Shaping a minibinder against a Streptomyces flavoprotein

A lone tryptophan sits on a strand in this site, amid helices and long loops rich in serine, threonine and glycine. It belongs to our target, a flavoprotein from Streptomyces, and we approach it with a helical minibinder of 64 residues.

Here is the target: MNRRLLLGVCGSSSAQNIPALIDEAARLGWETTVVASPAAERFLPPLSVRLYTDDDWHTNPHPLHLALPEDSDAILIAPTTANTLAHCATGQTQTLLAAIVLGSEHVHFWPSMNRRMWNASAVQRNADQLRTDGHTILTPDATDTLTDPDRSTGVGPIPGTALHQLHTSLASRQPNTPANLTPPL

And here is the starting binder: SLEEDKEELTKYLMKEYGFTRKDAEEIVELMIEYKGVKTKEEFFEALEELDHPLDIFAFLYKHR

A model of the two together, with the target as the first chain:
Amino acid sequence: MNRRLLLGVCGSSSAQNIPALIDEAARLGWETTVVASPAAERFLPPLSVRLYTDDDWHTNPHPLHLALPEDSDAILIAPTTANTLAHCATGQTQTLLAAIVLGSEHVHFWPSMNRRMWNASAVQRNADQLRTDGHTILTPDATDTLTDPDRSTGVGPIPGTALHQLHTSLASRQPNTPANLTPPL
Amino acid sequence: SLEEDKEELTKYLMKEYGFTRKDAEEIVELMIEYKGVKTKEEFFEALEELDHPLDIFAFLYKHR
Repeated sequence: MNRRLLLGVCGSSSAQNIPALIDEAARLGWETTVVASPAAERFLPPLSVRLYTDDDWHTNPHPLHLALPEDSDAILIAPTTANTLAHCATGQTQTLLAAIVLGSEHVHFWPSMNRRMWNASAVQRNADQLRTDGHTILTPDATDTLTDPDRSTGVGPIPGTALHQLHTSLASRQPNTPANLTPPL
Repeated sequence: SLEEDKEELTKYLMKEYGFTRKDAEEIVELMIEYKGVKTKEEFFEALEELDHPLDIFAFLYKHR
């Protein structure tokens, strides 16, 4: 039986490339359902999988913010913008995606922002809060914490590595090494 | 020359984005073919348009 992925998509031009992520996930044994934030809808091309939006949330008689995570094995937010990190770190629920994150024990966030923005104190503080809340911020795998902190890219790993990290993290349920954690400022 | 720079560009993609050598080499060749990259400087300019690893992966995926 394939693992079920709930994929949250934020408002970034990278959202136009979500079909490539969906196809790679399928190749690796993930069955994907997508939740698009209102800001993401304009970037998303037609998808080959189920898509839910805030309009669906408001019109569906069932509480999608509870049903969708319950019907999934893993939750990935990709791309994750600085704005989404901030909203989730502060417990906001104005969108379906934010409500899903608030009600979920373990969400994986795949950052998508330039390096200066990623290095901003506020962004780092929000990422740290999400880690404290039990969530994972995906980071490049190739050079672990050997990468100079001053040279952090502010972006997550490539799709195959990201999906592998997601799989490994969920299978263990206990990170044995905090190698992907950003040190405190 | 660009040919001499290919190994450097390949290693850059491997180190900064985590691509395998095979995929990194293929991305370099596709940049030359589909983006018309002629110099190391032009490679980095084209790469900035594909900044996120998902976008670089999608570029590779679309041209395989």

Every structure and outcome we discuss comes from computer prediction, and real binding may differ. At the outset, the binder's fourth helix lies against target residues that include S14, N17, A20 and P159, while binder H52, in the loop just before it, rests on that tryptophan, W110. Each step mutates the best design so far and is compared with it.

We begin with D51->N/H52->Q, and with these installed the binder is predicted to be superior. Binder D51 has no lasting contact, and N51 only brushes target G154. H52 lies against target W110 and S112 and hydrogen bonds to the P111 backbone, whereas Q52 lies against S112 and M113 and bonds to the M113 backbone. A flexible amide may suit this loop's exposed backbone. The whole binder also moves: its F44 meets target R151 and its Y61 meets A20, while its L54 leaves L21. We cannot divide the credit, and we keep both mutations.

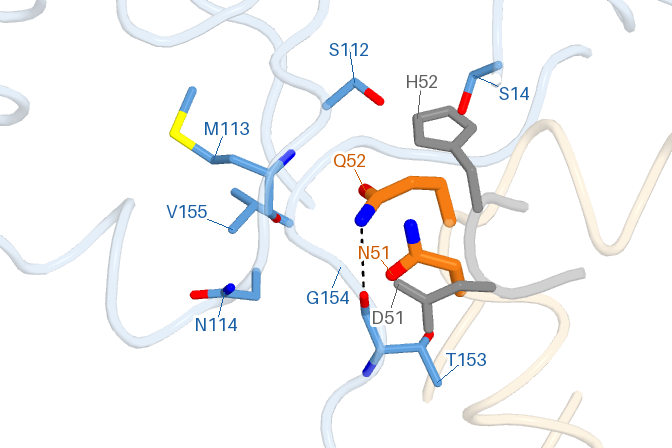
Binder D51->N/H52->Q near target S112, M113 and G154, with old side chains in gray, new ones in orange and target residues in blue. Only one of the repeated predictions is pictured each time, with dashes for its possible hydrogen bonds; a bond that most other predictions lack is treated as absent in the text.

Next is L54->A, in the fourth helix, and predicted binding falls sharply. The leucine sits against target N17 and W110. With alanine, the model cannot place the binder reliably. A methyl group is probably too short to reach the tryptophan's broad nonpolar face.

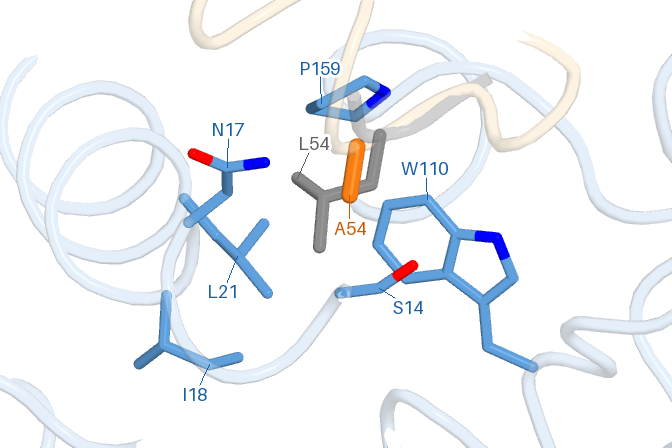
L54->A overlaid on the earlier pose, with target N17, L21 and W110.

If E48->T/L54->K goes ahead, the best design so far is expected to remain much the better binder. Binder E48, in the third helix, only grazes target R151, but L54 holds N17 and W110, and the variant finds no dependable position. Burying a charge in place of leucine is the likelier problem, although the threonine may contribute.

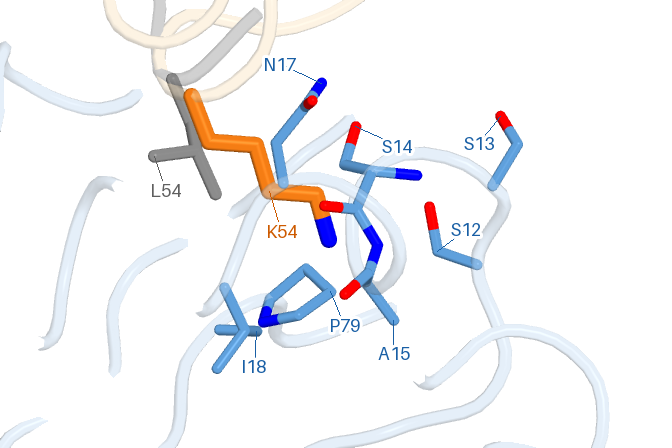
L54->K overlaid on the earlier pose, with target S14, N17 and I18.

With E16->F/L47->K installed, the binder is predicted to be far inferior. Binder E16, in the first helix, rests on target T147, while L47 makes no regular contact. Afterwards the placement is uncertain. A phenyl ring may suit that polar loop poorly, or the lysine may disturb the binder's own packing.

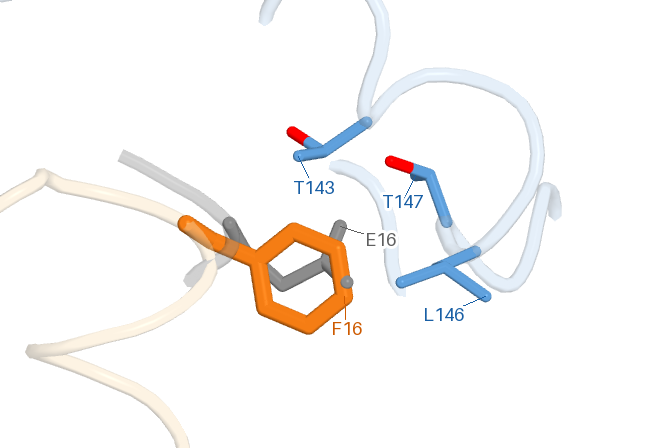
E16->F overlaid on the earlier pose, with target T143, L146 and T147.

Now F44->V/L54->M, and computed binding is well down. Binder F44 lies against target R151, L54 against N17 and W110, and the variant has no convincing arrangement. Valine offers arginine no flat ring, and methionine, though nonpolar, lacks leucine's branched shape. Either change could be responsible.

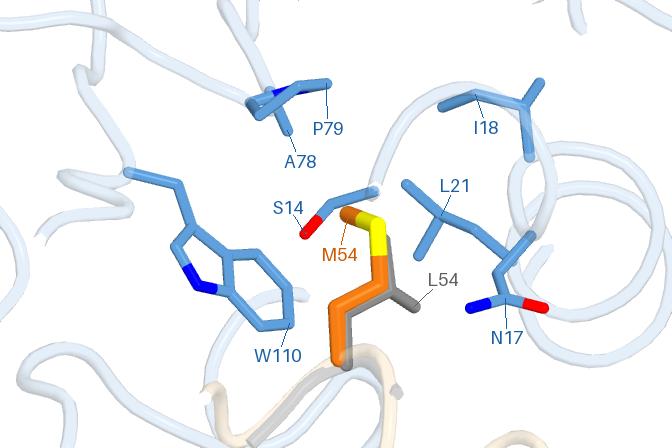
L54->M with target N17, L21 and W110.

If we make Y12->F in the first helix, the best design so far is predicted to be outperformed. The tyrosine hardly reaches target R151, but phenylalanine settles against both R151 and S152. Binder Y17 also gains a hydrogen bond to the target's T153 backbone. Losing the hydroxyl seems to let the ring sit closer to this loop, and F12 goes forward.

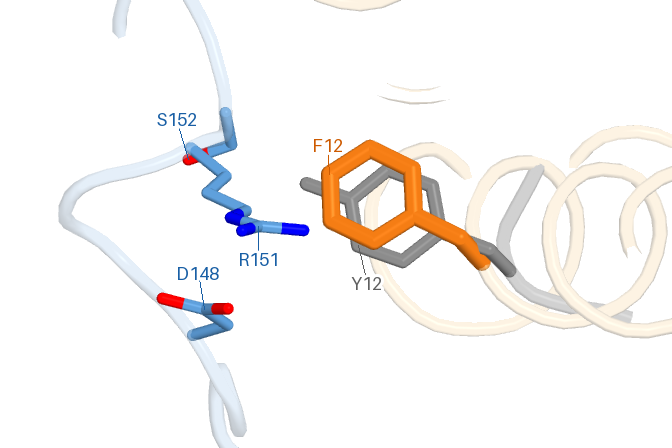
Y12->F with target D148, R151 and S152.

With E16->V/Y61->R in place, we expect a much weaker binder. Binder E16 now hydrogen bonds to target T147 and the D148 backbone, and Y61, in the fourth helix, covers A20 and D23. The variant cannot be positioned with confidence. Valine's side chain cannot make those bonds, and arginine gives up the ring, so both ends of the interface may suffer.

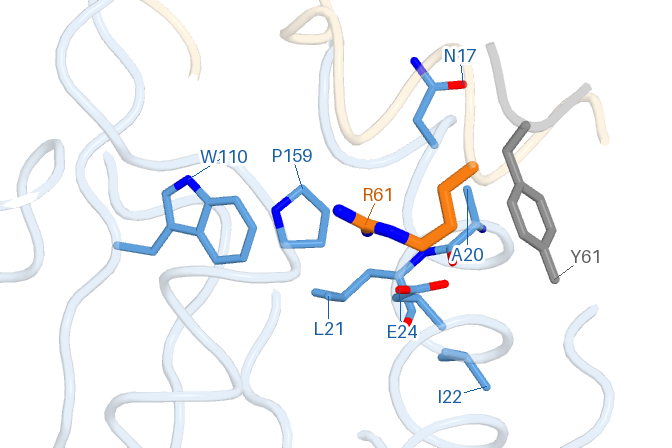
Y61->R overlaid on the earlier pose, with target N17, A20 and E24.

We turn to F12->W/E48->K, and predicted binding goes up. Binder W12 keeps phenylalanine's contacts with target R151 and S152, extends to D148 and hydrogen bonds to it, as an indole NH can and a phenyl ring cannot. Binder E48 lies against T153, whereas K48 lies along R151 and bonds to the D150 backbone. The Y17 bond drops out in this comparison, though it appears in other models of this design. We carry both mutations forward.

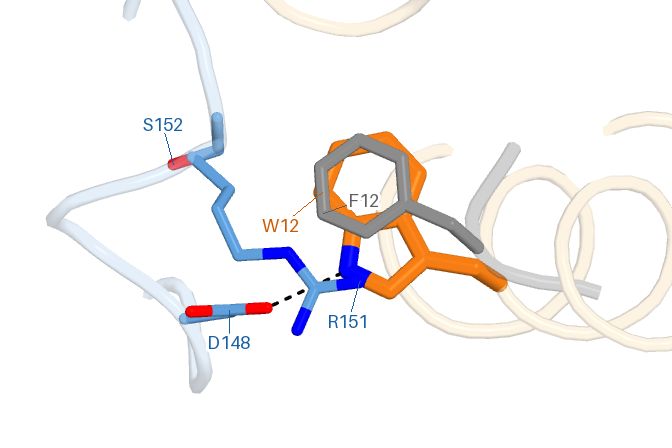
F12->W with target D148, R151 and S152.

If F57->Y/Y61->M goes ahead, the best design so far stays the better binder in the prediction. Binder F57 touches target A20, E24 and P159; tyrosine retains A20 and P159 and hydrogen bonds to E24. M61, however, loses Y61's hold on A20 and its hydrogen bond to D23, and binder W12 parts from D148. New bonds from binder Y17 and Q52 to target T153 apparently do not compensate.

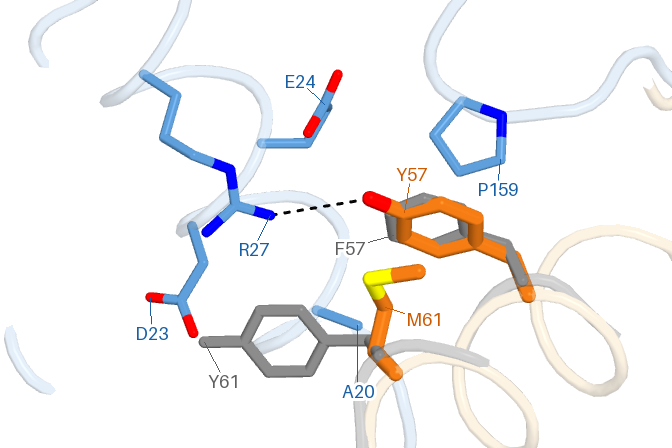
F57->Y/Y61->M with target A20, D23, E24 and P159.

With Q52->R/P53->A installed, the modelled binder is greatly inferior. Binder Q52 holds target S112 and M113, and P53, at the start of the fourth helix, nestles against G154 and G156. No reliable complex emerges without them. Arginine may be too long here, and alanine gives up a rigid ring that fits closely against glycines.

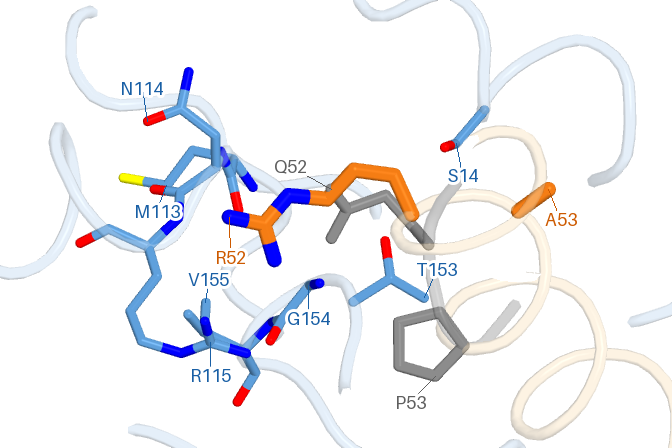
Q52->R/P53->A overlaid on the earlier pose, with target M113, N114 and G154.

Then comes E8->K/F19->W, and predicted binding drops steeply. Binder position 8 stays clear of the target with either residue. F19, in a binder loop, touches target I158; tryptophan keeps that, adds P140 and bonds to the G156 backbone. But the binder shifts, and its W12 loses D148 and R151. The larger ring may win its local contacts at the expense of the overall fit.

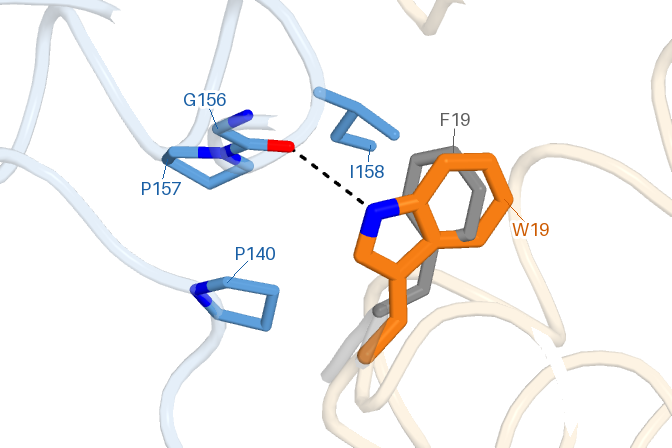
F19->W with target P140, G156 and I158, the old binder overlaid on the new pose.

If we introduce E16->Q/D55->T, the best design so far is expected to bind far better. Binder E16 hydrogen bonds to target T147, backbone included, while glutamine merely skims the neighbouring residues. Binder D55, in the fourth helix, bonds to S14 and N17, and threonine keeps only N17. Binder W12 also slips off D148 and S152. These polar sites seem to prefer carboxylates, though neither mutation is tested alone.

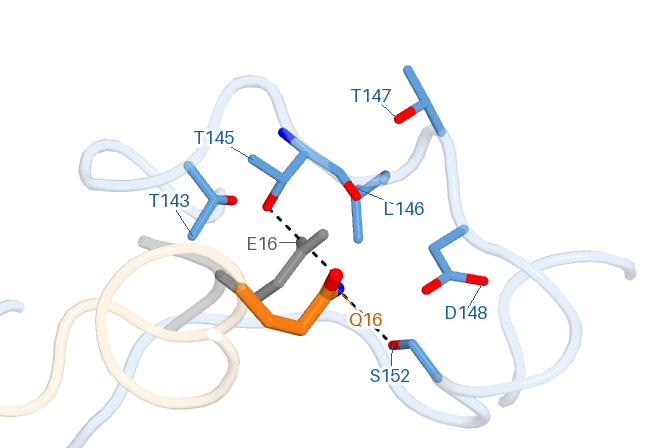
E16->Q with target T143, L146, T147 and S152.

With F19->Q/L54->F installed, the prediction is a much poorer binder, with no trustworthy placement. Binder F19 sits against target I158, and L54 against W110. Glutamine removes a nonpolar partner for the isoleucine, and phenylalanine may be too bulky for the leucine's space.

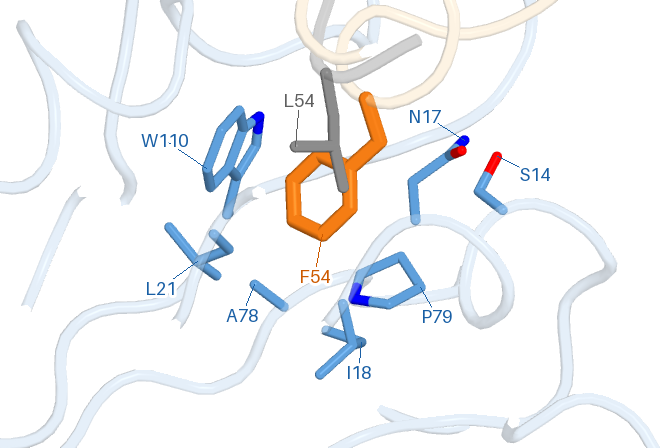
L54->F with target N17, L21 and W110.

Now K48->E by itself, and computed binding is far lower. The lysine's bond to the target's D150 backbone and its packing along R151 give way to a salt bridge with R151. That sounds attractive, yet binder W12 loses D148 and S152. Because this reverses just one of the pair F12->W/E48->K, we can say lysine matters when W12 is present, perhaps by holding the loop where the indole can reach it.

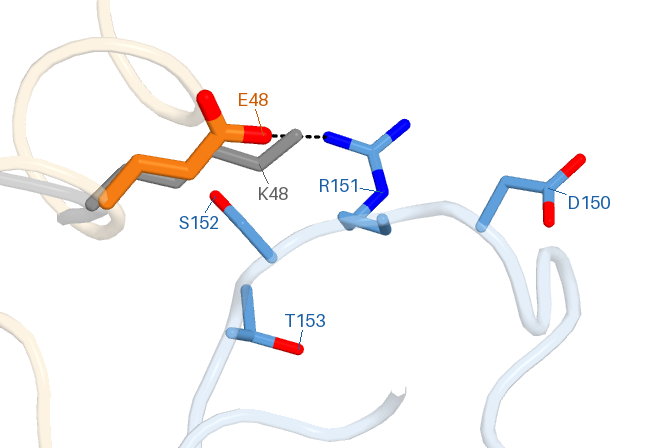
K48->E with target D150, R151 and T153.

If E16->S/F44->L goes ahead, the best design so far keeps a wide predicted lead. Binder S16 loses glutamate's bonds to target T147 and just grazes R115, while L44 loses phenylalanine's contact with R151. The binder moves, and its W12 leaves D148 and R151. Both replacements are probably too short to hold this loop.

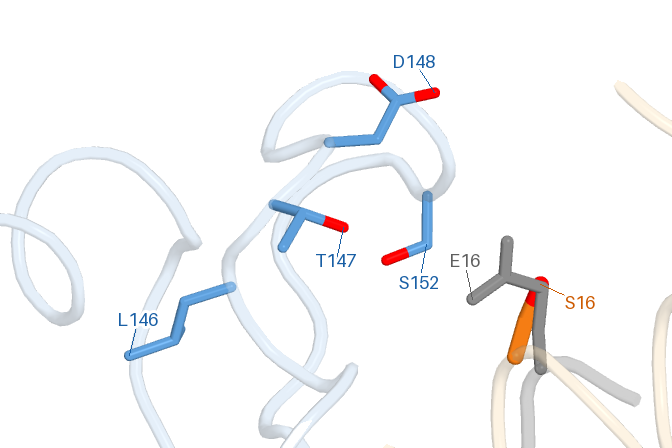
E16->S with target L146, T147 and D148.

With L54->F/F57->T in place, the binder is predicted to be far inferior. The original binder residues cover target W110 and, through F57, A20, E24 and P159. The variant's position is unresolved. We may be crowding one spot while leaving a gap a helical turn away.

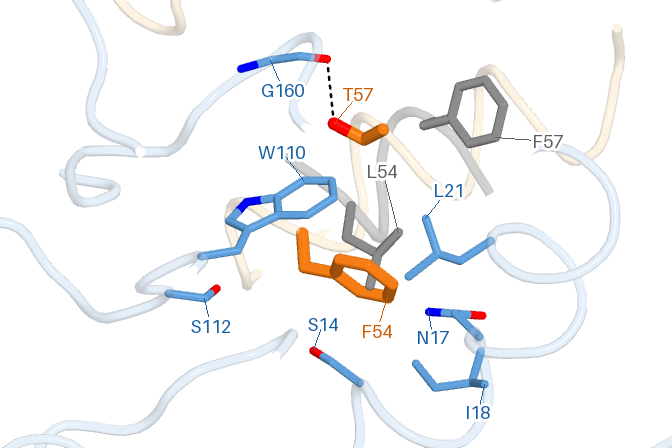
L54->F/F57->T with target N17, L21 and W110.

We try F57->S alone, and predicted binding falls heavily. With the ring gone from target A20, E24 and P159, the model finds no firm placement. Serine and threonine both accompany that result, while tyrosine preserves contacts here, which suggests a need for a large, flat side chain.

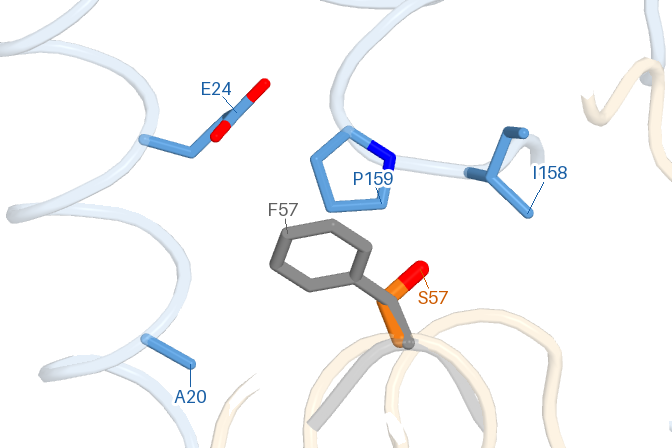
F57->S overlaid on the earlier pose, with target A20, E24 and P159.

If we make E16->R/D55->K, the best design so far is expected to remain much stronger. Binder E16 bonds to target T147 and D55 to S14 and N17, and the variant has no credible docking position. Replacing hydrogen bond acceptors with long, positive donors plausibly breaks both attachments.

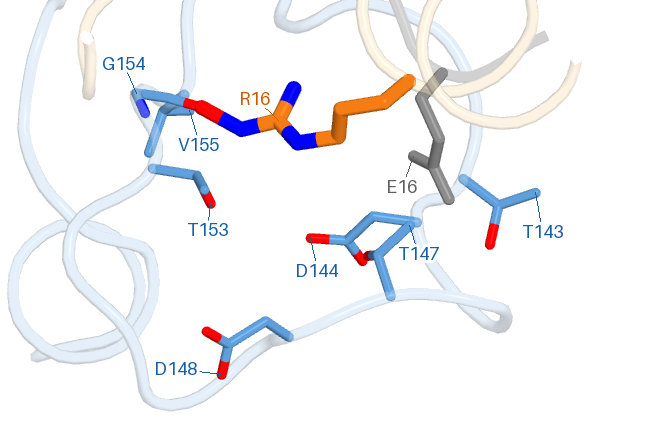
E16->R overlaid on the earlier pose, with target T143, T147 and D148.

The best design overall is therefore the one from step eight, carrying Y12->W/E48->K/D51->N/H52->Q relative to the start. Its interface is modelled with confidence, and it is predicted to bind far better than the starting binder.

Here is its sequence: SLEEDKEELTKWLMKEYGFTRKDAEEIVELMIEYKGVKTKEEFFEALKELNQPLDIFAFLYKHR

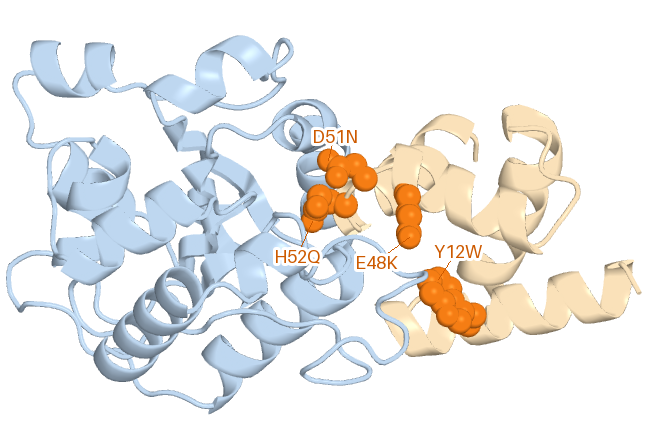
The final complex, with the target in pale blue, the binder in pale orange and the side chains that differ from the start as orange spheres.

So what does this target want? The predictions favor leucine at binder position 54 against target W110, and an aromatic ring at 57 over A20 and P159. On the target loop from T147 to T153, they favor tryptophan at binder 12 together with lysine at 48. Evidence from paired mutations also supports acidic side chains at binder 16 and 55, facing T147 and S14 with N17; phenylalanines at 19 and 44, facing I158 and R151; and tyrosine at 61, facing A20 and D23. In the binder's loop and the start of its fourth helix, they favor N51, Q52 and P53 against the target's backbone and glycines.

They argue against shrinking or otherwise replacing binder L54, putting a small polar residue at 57, or reversing the charges at 16, 48 and 55. They also caution against accepting a new salt bridge or hydrogen bond when it comes with binder W12 slipping off the target's loop.